# Editing a minibinder against a Clavibacter RES domain-containing protein

Our target is a RES domain-containing protein from Clavibacter.

Here is its sequence: MPDYVRFQSAVPNRRGTFPGVFALADGLRLSGMLSDEEGEWMDAANARASESYADPRSVDPECYDRVLNPGARAWFLASATDLLAFTADYLALLDRHDVPWQELRTRTPGRIVYADDVQVIATPHTIDDWPFR

And here is the minibinder we start from: MSRRARRLLYLVLFDPDGEPVLAIRYSRPTDSPEALRRVAALLRENGGRVIARDERGRTYEYDLASGRWLRRR

The two are predicted to dock like this:
Amino acid sequence: MPDYVRFQSAVPNRRGTFPGVFALADGLRLSGMLSDEEGEWMDAANARASESYADPRSVDPECYDRVLNPGARAWFLASATDLLAFTADYLALLDRHDVPWQELRTRTPGRIVYADDVQVIATPHTIDDWPFR
Amino acid sequence: MSRRARRLLYLVLFDPDGEPVLAIRYSRPTDSPEALRRVAALLRENGGRVIARDERGRTYEYDLASGRWLRRR
């Protein structure tokens, strides 16, 4: 079985969940923490990601449905070298802003509800699988 | 004792068959009480062992019966 990788907050938010790296980066922008240069970089990087990688919601609109797929979150294939390298720039942004994050690796991210060549969307095996929530 | 270098850099959960099922690496050493409580929950739900390493390279195993990290040698 392939290994899956997820980068997420090292601390839970107020709802007790662990936002992913892209949500953390977006949070920096929304809270006004990014310099103009960082904001321009992130707009370009987000645009490049949209051109290069499928949005799972566009392929399967129900993959993140909270009733059908509670707790669904994205995991990268450990073999997706280009996507992991692309993600490293966001992790560097988090490091510059002292946002603690963690890297999770597992063969069993949960029930897979969407998959492509670089990522899967999976629901946790149980609702008590923190930090997978 | 509780302020000792239990600031963890990574941990691995092994199932009862000895296979690694989850590895977590932290961007910086962590001593979050919720992270420690979550390790206990994972062990109760999955069985097995949790091995961790702190910022100084020391290795620990979580002992569910005592609720403590035990130093490995």

Every structure and outcome we discuss is a computed prediction, not a laboratory measurement.

## 1. I24R+S27Y

We begin with I24R+S27Y, and predicted binding is greatly reduced. In the starting design, Ile24, on the binder's second strand, rests against target Gln102 and Leu104. Ser27, in the following loop, lies against target Trp101 and hydrogen-bonds to its backbone. The mutant cannot be placed reliably on the target. A charge beside leucine or a bulky ring in the loop could each be responsible.

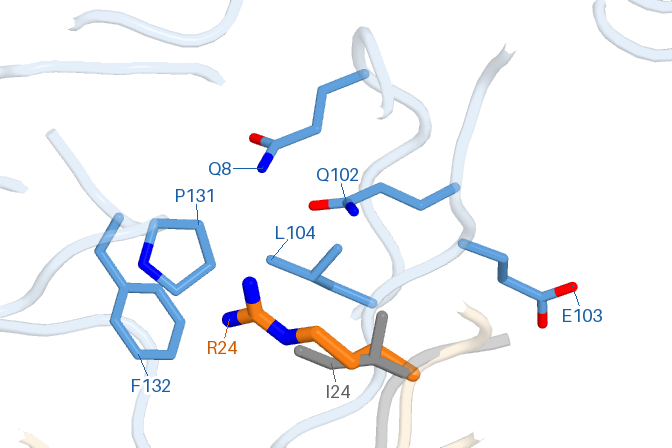
I24R, overlaid on the earlier pose near target Gln102, Leu104 and Phe132, with the old side chain gray, the new one orange and target residues blue. The close-ups each come from a single predicted structure, whose polar contacts are dashed; only those that persist from model to model count as bonds in the text.

## 2. S27T

With S27T alone, predicted affinity decreases sharply. Threonine keeps serine's hydroxyl and adds only a methyl group, yet we no longer get a dependable binding mode. Perhaps the binder's loop comes so close to target Trp101 that a branched side chain disturbs the backbone pairing.

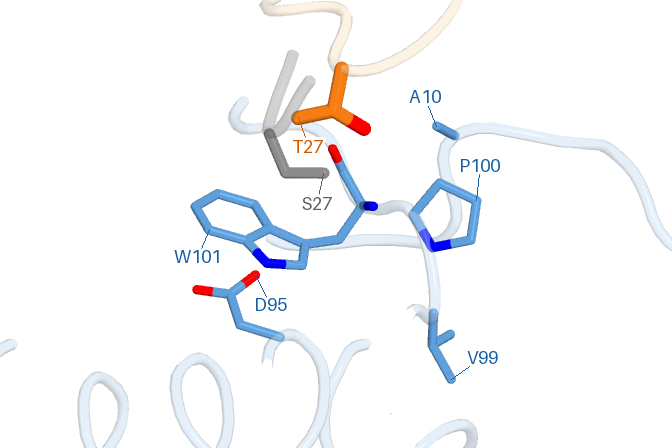
S27T, overlaid on the earlier pose beside target Val99, Pro100 and Trp101.

## 3. S27R

Now we take S27R, and predicted binding is again far weaker than for the starting design. Arginine is flexible and could in principle reach target Asp95, but no convincing complex emerges. Its size may be incompatible with the close approach that serine makes to target Trp101.

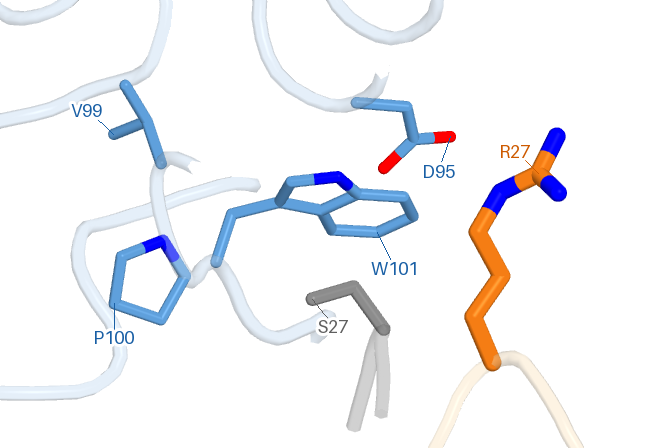
S27R, shown with target Asp95, Pro100 and Trp101.

## 4. S27T+R38H

The pair S27T+R38H brings a large decrease in predicted affinity. Arg38, on the binder's first helix, originally leans on target Asp129 and Trp130, whereas the mutant's placement is uncertain. Since S27T does this much damage alone, we learn little about the histidine.

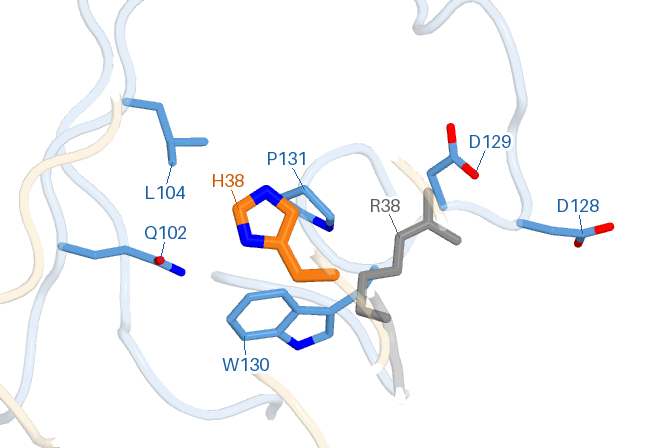
R38H, shown with target Asp129, Trp130 and Pro131.

## 5. R25P+S27G

For R25P+S27G, predicted binding is severely reduced. Binder Arg25 pairs its backbone with target Glu103 and forms a salt bridge to it; the mutant has no trustworthy pose. Proline lacks the amide hydrogen used in strand pairing, and glycine may loosen the loop beside target Trp101. Either could explain the loss.

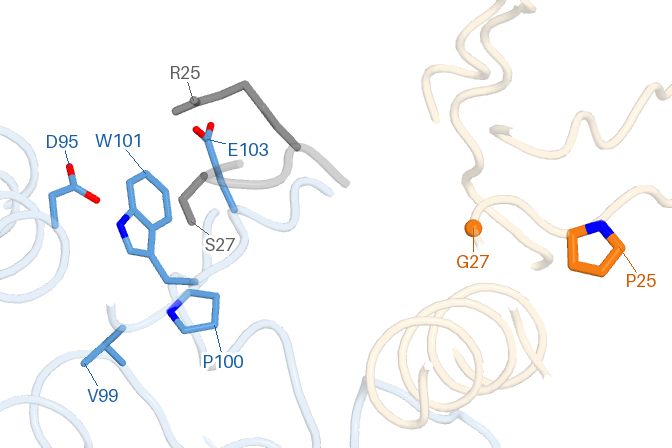
R25P+S27G, overlaid on the earlier pose along target Pro100, Trp101 and Glu103.

## 6. A23E+E45R

Next comes A23E+E45R, and predicted binding is improved. On the binder's helix, Glu45 sits near target Asp129, negative against negative, and arginine turns that encounter into a salt bridge. Binder position 23 keeps its backbone hydrogen bond with target Arg105, while binder Arg25 loses its salt bridge to target Glu103. The charge reversal is an appealing explanation, although we cannot separate the edits. Both go forward in the new running best.

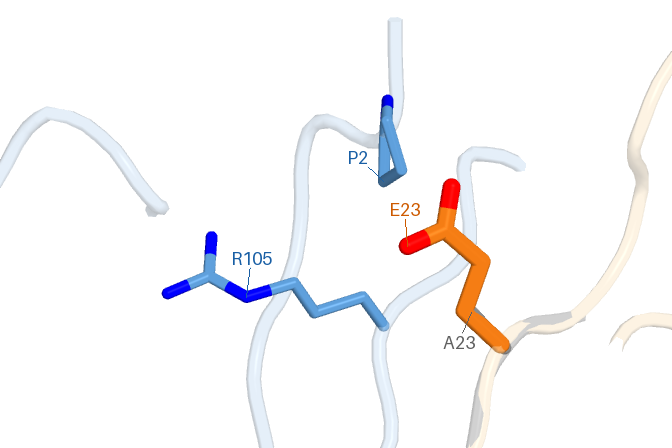
A23E, shown with target Pro2 and Arg105.

## 7. E23I+A35S

E23I+A35S leaves predicted binding essentially unchanged. Binder Ile23 makes the same backbone bond to target Arg105 as glutamate, which suggests that the side chain matters little here. On the binder's helix, Ser35 gives up alanine's contact with target Trp130, and binder Arg28 loses a hydrogen bond to the backbone of target Asp98. Binder Arg45, meanwhile, gains packing against target Asp129. We keep neither edit.

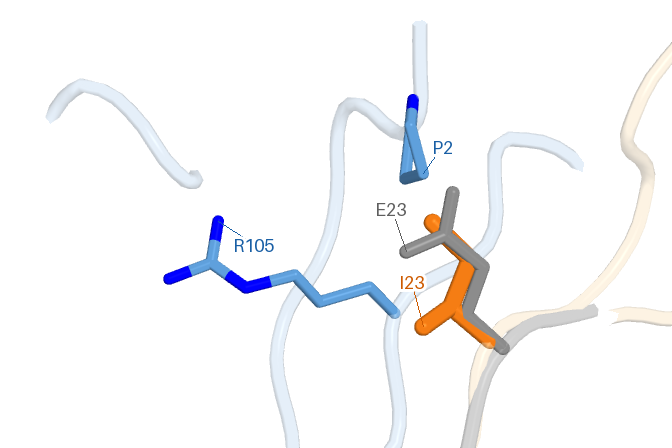
E23I, shown with target Pro2 and Arg105.

## 8. V21L+V39K

With V21L+V39K, predicted affinity decreases. Binder Leu21 preserves the backbone hydrogen bond to target Thr106. On the helix, binder Val39 rests on target Trp130, but lysine only grazes target Phe18 and Gln102. Binder Leu13 and Leu43 now meet that tryptophan, and the salt bridge from binder Arg45 to target Asp129 disappears. A charge in this nonpolar patch may shift the helix, though that edit is not tested alone.

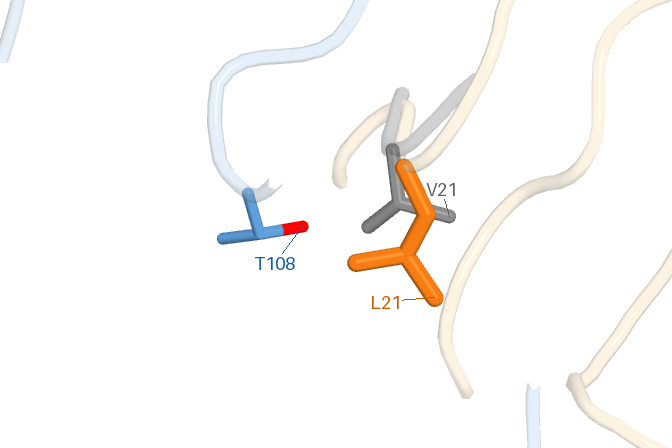
V21L, shown with target Thr108.

## 9. V21N

Under V21N, predicted affinity holds about level. Asparagine retains the backbone bond from binder position 21 to target Thr106 and adds a hydrogen bond to target Thr108. Such a bond may simply replace one to water, for little net gain. The running best keeps valine.

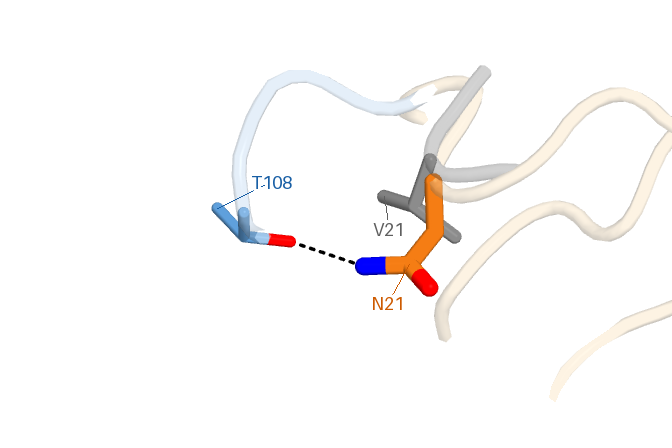
V21N, shown with target Thr108.

## 10. L22S+E23I

We turn to L22S+E23I, where predicted binding is greatly reduced. Leu22, on the binder's second strand, nestles against target Pro131 and Phe132; serine instead hydrogen-bonds to target Thr106. Binder Ile23 keeps its backbone pairing and touches target Pro2, and binder Val21 gains a backbone bond with target Arg107. The edits come together, but the added contacts seem a poor exchange for the lost hydrophobic packing.

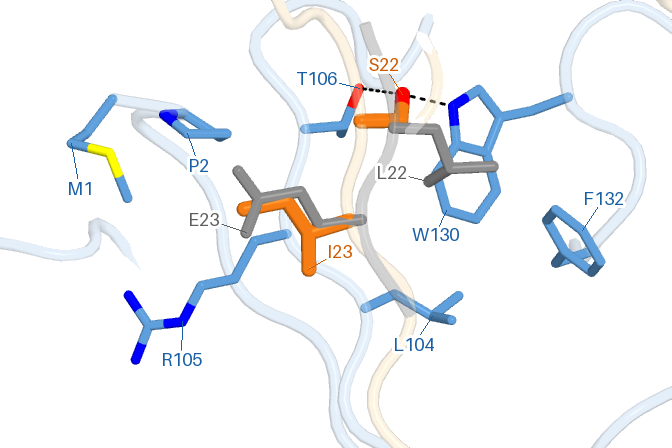
L22S+E23I, shown with target Pro2, Arg105, Thr106 and Phe132.

## 11. L22F+R45L

The mutant L22F+R45L shows reduced predicted binding. Binder Phe22 lies against target Leu104, Thr106 and Trp130, in place of leucine's contacts with target Pro131 and Phe132. Binder Leu45 cannot form the salt bridge to target Asp129 and finds no lasting partner. The cost could come from the ring's different fit, the missing charge, or both.

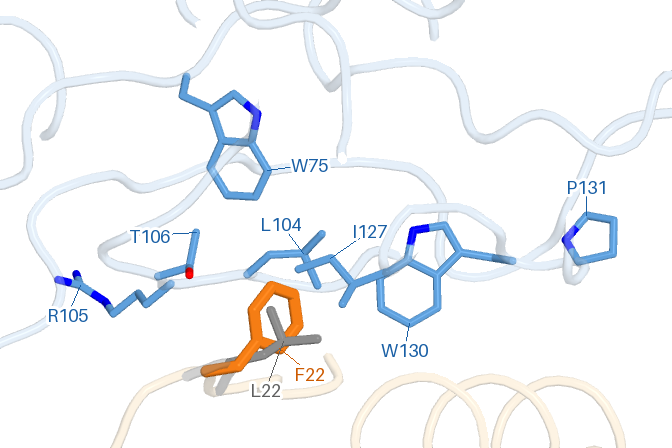
L22F, shown with target Leu104, Thr106 and Trp130.

## 12. A35V

With A35V, predicted affinity increases. The contacts do not readily explain it: binder Ala35 touches target Trp130, while valine has no consistent target contact. We do see binder Arg38 lose its proximity to the like-charged target Arg133, so the helix may sit more comfortably. Val35 joins the running best.

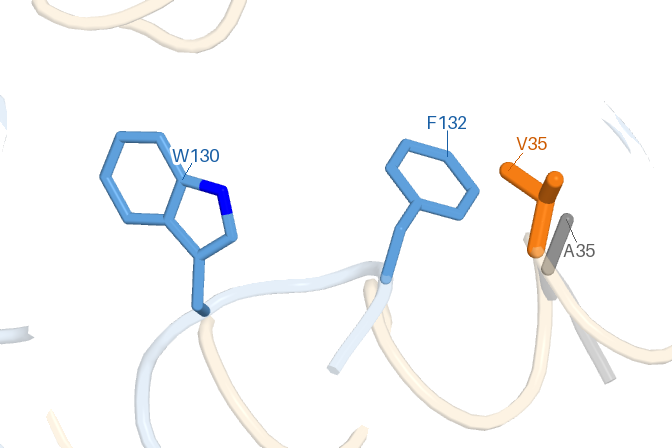
A35V, shown with target Trp130 and Phe132.

## 13. L11F

After L11F, predicted binding is much the same. This position lies on the binder's first strand, and neither leucine nor phenylalanine steadily engages the target. A hydrogen bond appears between binder Tyr26 and target Gln102 without evident benefit, and we stay with leucine.

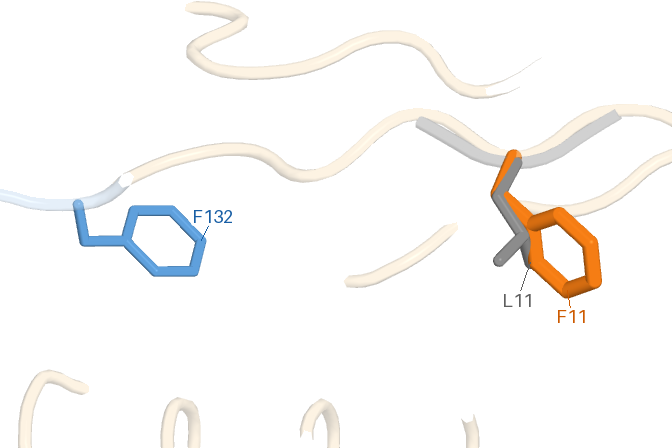
L11F, shown with target Phe132.

## 14. R25E

R25E sends predicted affinity steeply down. In the running best, binder Arg25 pairs with target Glu103 through the backbone, so you might expect its side chain to be dispensable. Yet the glutamate mutant has no reliable docking. A plausible reading is that it repels target Glu103 and disrupts the strand pairing.

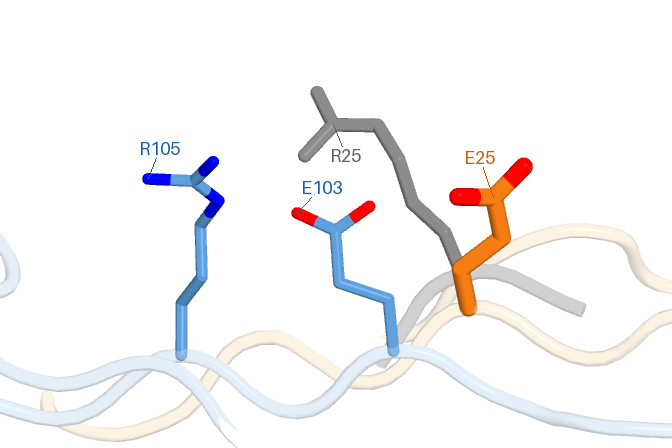
R25E, overlaid on the earlier pose beside target Glu103 and Arg105.

## 15. L9T+P20V

For L9T+P20V, predicted binding is improved. Binder position 9, on the first strand, has no persistent target contact before or after, and loop position 20 only brushes target Arg107 either way. The differences appear elsewhere: binder Thr30, Val35 and Val39 gain packing against target Ala10, Phe18 and Pro131, respectively, while binder Tyr26 leaves target Gln102. The binder may settle differently, though we cannot credit either edit alone. Both enter the running best.

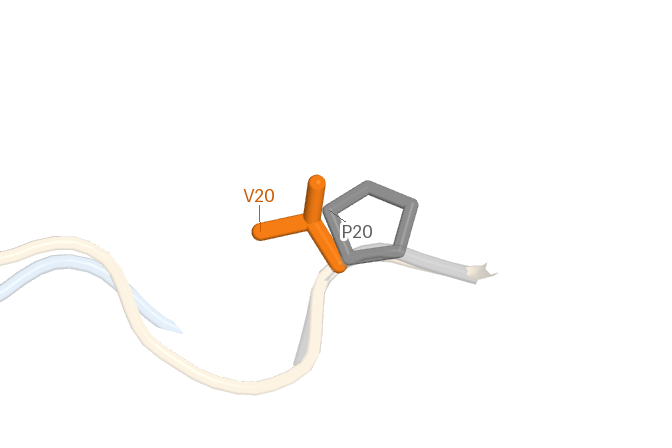
P20V, with no target residue near enough to be drawn.

## 16. L22E

With L22E, we see a large decrease in predicted affinity. Binder Leu22 now sits among target Leu104, Trp130 and Phe132, and glutamate trades them all for target Thr106. Binder Val21 switches its backbone bond from target Thr106 to Arg107, and binder Tyr26 and Thr30 lose target Ala10. This single edit supports the idea that the patch needs a hydrophobic partner, since a carboxylate is costly to bury.

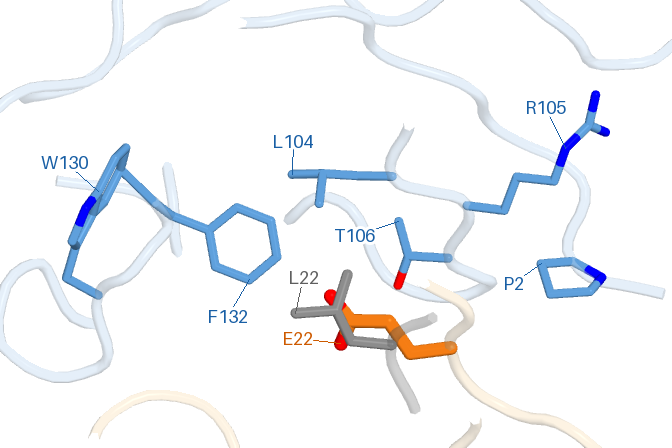
L22E, shown with target Leu104, Thr106, Trp130 and Phe132.

## 17. E23D

E23D makes no appreciable difference to predicted binding. Aspartate shortens the binder's side chain while keeping its charge, and the backbone bond with target Arg105 persists. That fits a position working mainly through its backbone. Glutamate stays.

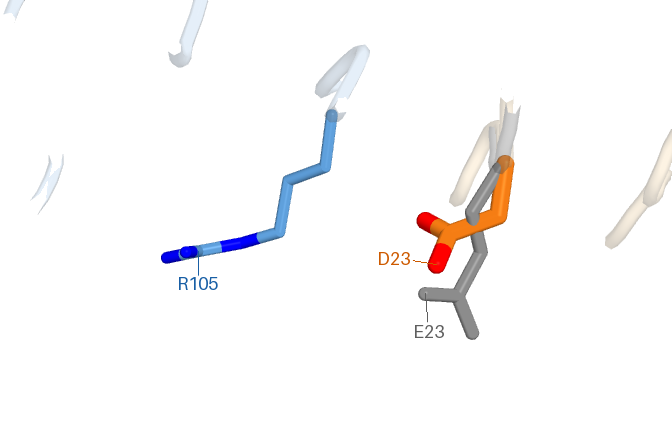
E23D, shown with target Arg105.

## 18. L22F+Y26E

Here we have L22F+Y26E, and predicted binding is strongly reduced. Binder Phe22 leaves leucine's partners for target Trp75, Thr106 and Pro131. Binder Glu26 hydrogen-bonds to target Gln102, where tyrosine had rested on target Ala10. Binder Glu19 also loses its salt bridge to target Arg107, and binder Arg28 and Thr30 lose their packing on target Asp98 and Ala10. Such scattered losses suggest a shifted interface, which either edit might cause.

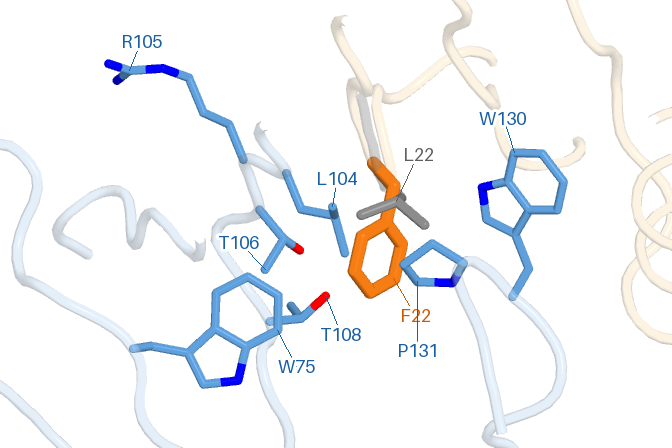
L22F, shown with target Trp75, Thr106 and Pro131.

## 19. E19F+I24V

With E19F+I24V, predicted affinity is about unchanged. In the binder's loop, Phe19 gives up the salt bridge to target Arg107 and finds no stable replacement. Binder Val24 keeps isoleucine's contacts with target Gln102, Leu104 and Phe132. A smaller branched side chain appears adequate and the salt bridge dispensable, unless the effects cancel. Neither edit is kept.

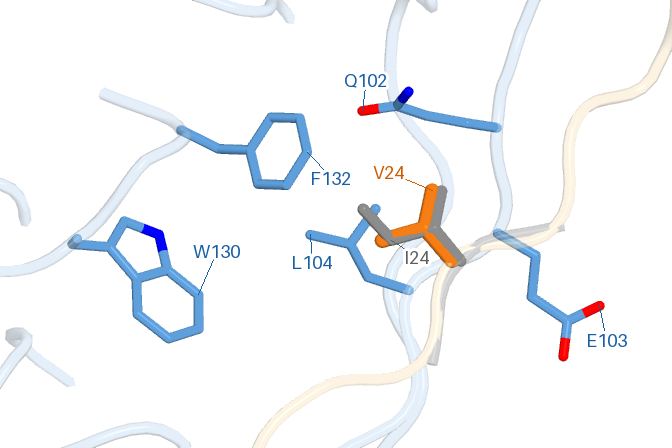
I24V, shown with target Gln102, Leu104 and Phe132.

## The final design and what this target wants

Our overall best carries L9T+P20V+A23E+A35V+E45R. Its interface is confidently modelled, and its predicted binding is greatly improved over the start.

Here is its sequence: MSRRARRLTYLVLFDPDGEVVLEIRYSRPTDSPEVLRRVAALLRRNGGRVIARDERGRTYEYDLASGRWLRRR

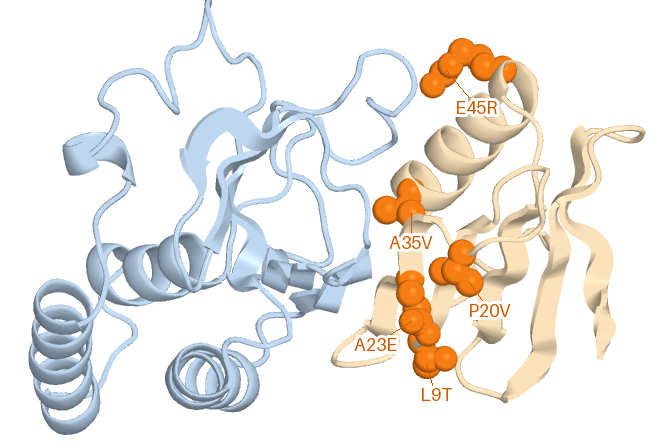
The whole final complex, with the target pale blue, the binder pale orange and the side chains that differ from the start as orange spheres.

So what do the predictions favor? First, they favor a binder strand that pairs with the target's own, with binder positions 21, 23, 25 and 27 making backbone hydrogen bonds to target Thr106, Arg105, Glu103 and Trp101. Binder positions 21 and 23 accept some variety. Position 25 does well as arginine and poorly as glutamate. Position 27 appears to need the small serine, since even threonine is heavily penalized.

Second, they favor aliphatic side chains on that strand. Binder Leu22 fits against target Leu104, Trp130 and Phe132, and every mutant that replaces it, whether with a polar, acidic or aromatic residue, has lower predicted affinity. Next to it, binder position 24 accommodates isoleucine or valine.

Third, they favor a helix that complements the neighboring surface. In the final model, binder Val35 meets target Phe18 and Phe132, binder Val39 meets target Pro131, and binder Arg38 hydrogen-bonds to the backbone of target Gly16 and Pro131. The favored designs also carry arginine in place of glutamate at binder position 45, although that edit is never isolated and its salt bridge to target Asp129 is not among the final contacts.

Above all, the predictions advise against a charge in the hydrophobic patch, an acid facing target Glu103, and extra bulk beside target Trp101. They also give us no reason to trade nonpolar packing for an extra hydrogen bond.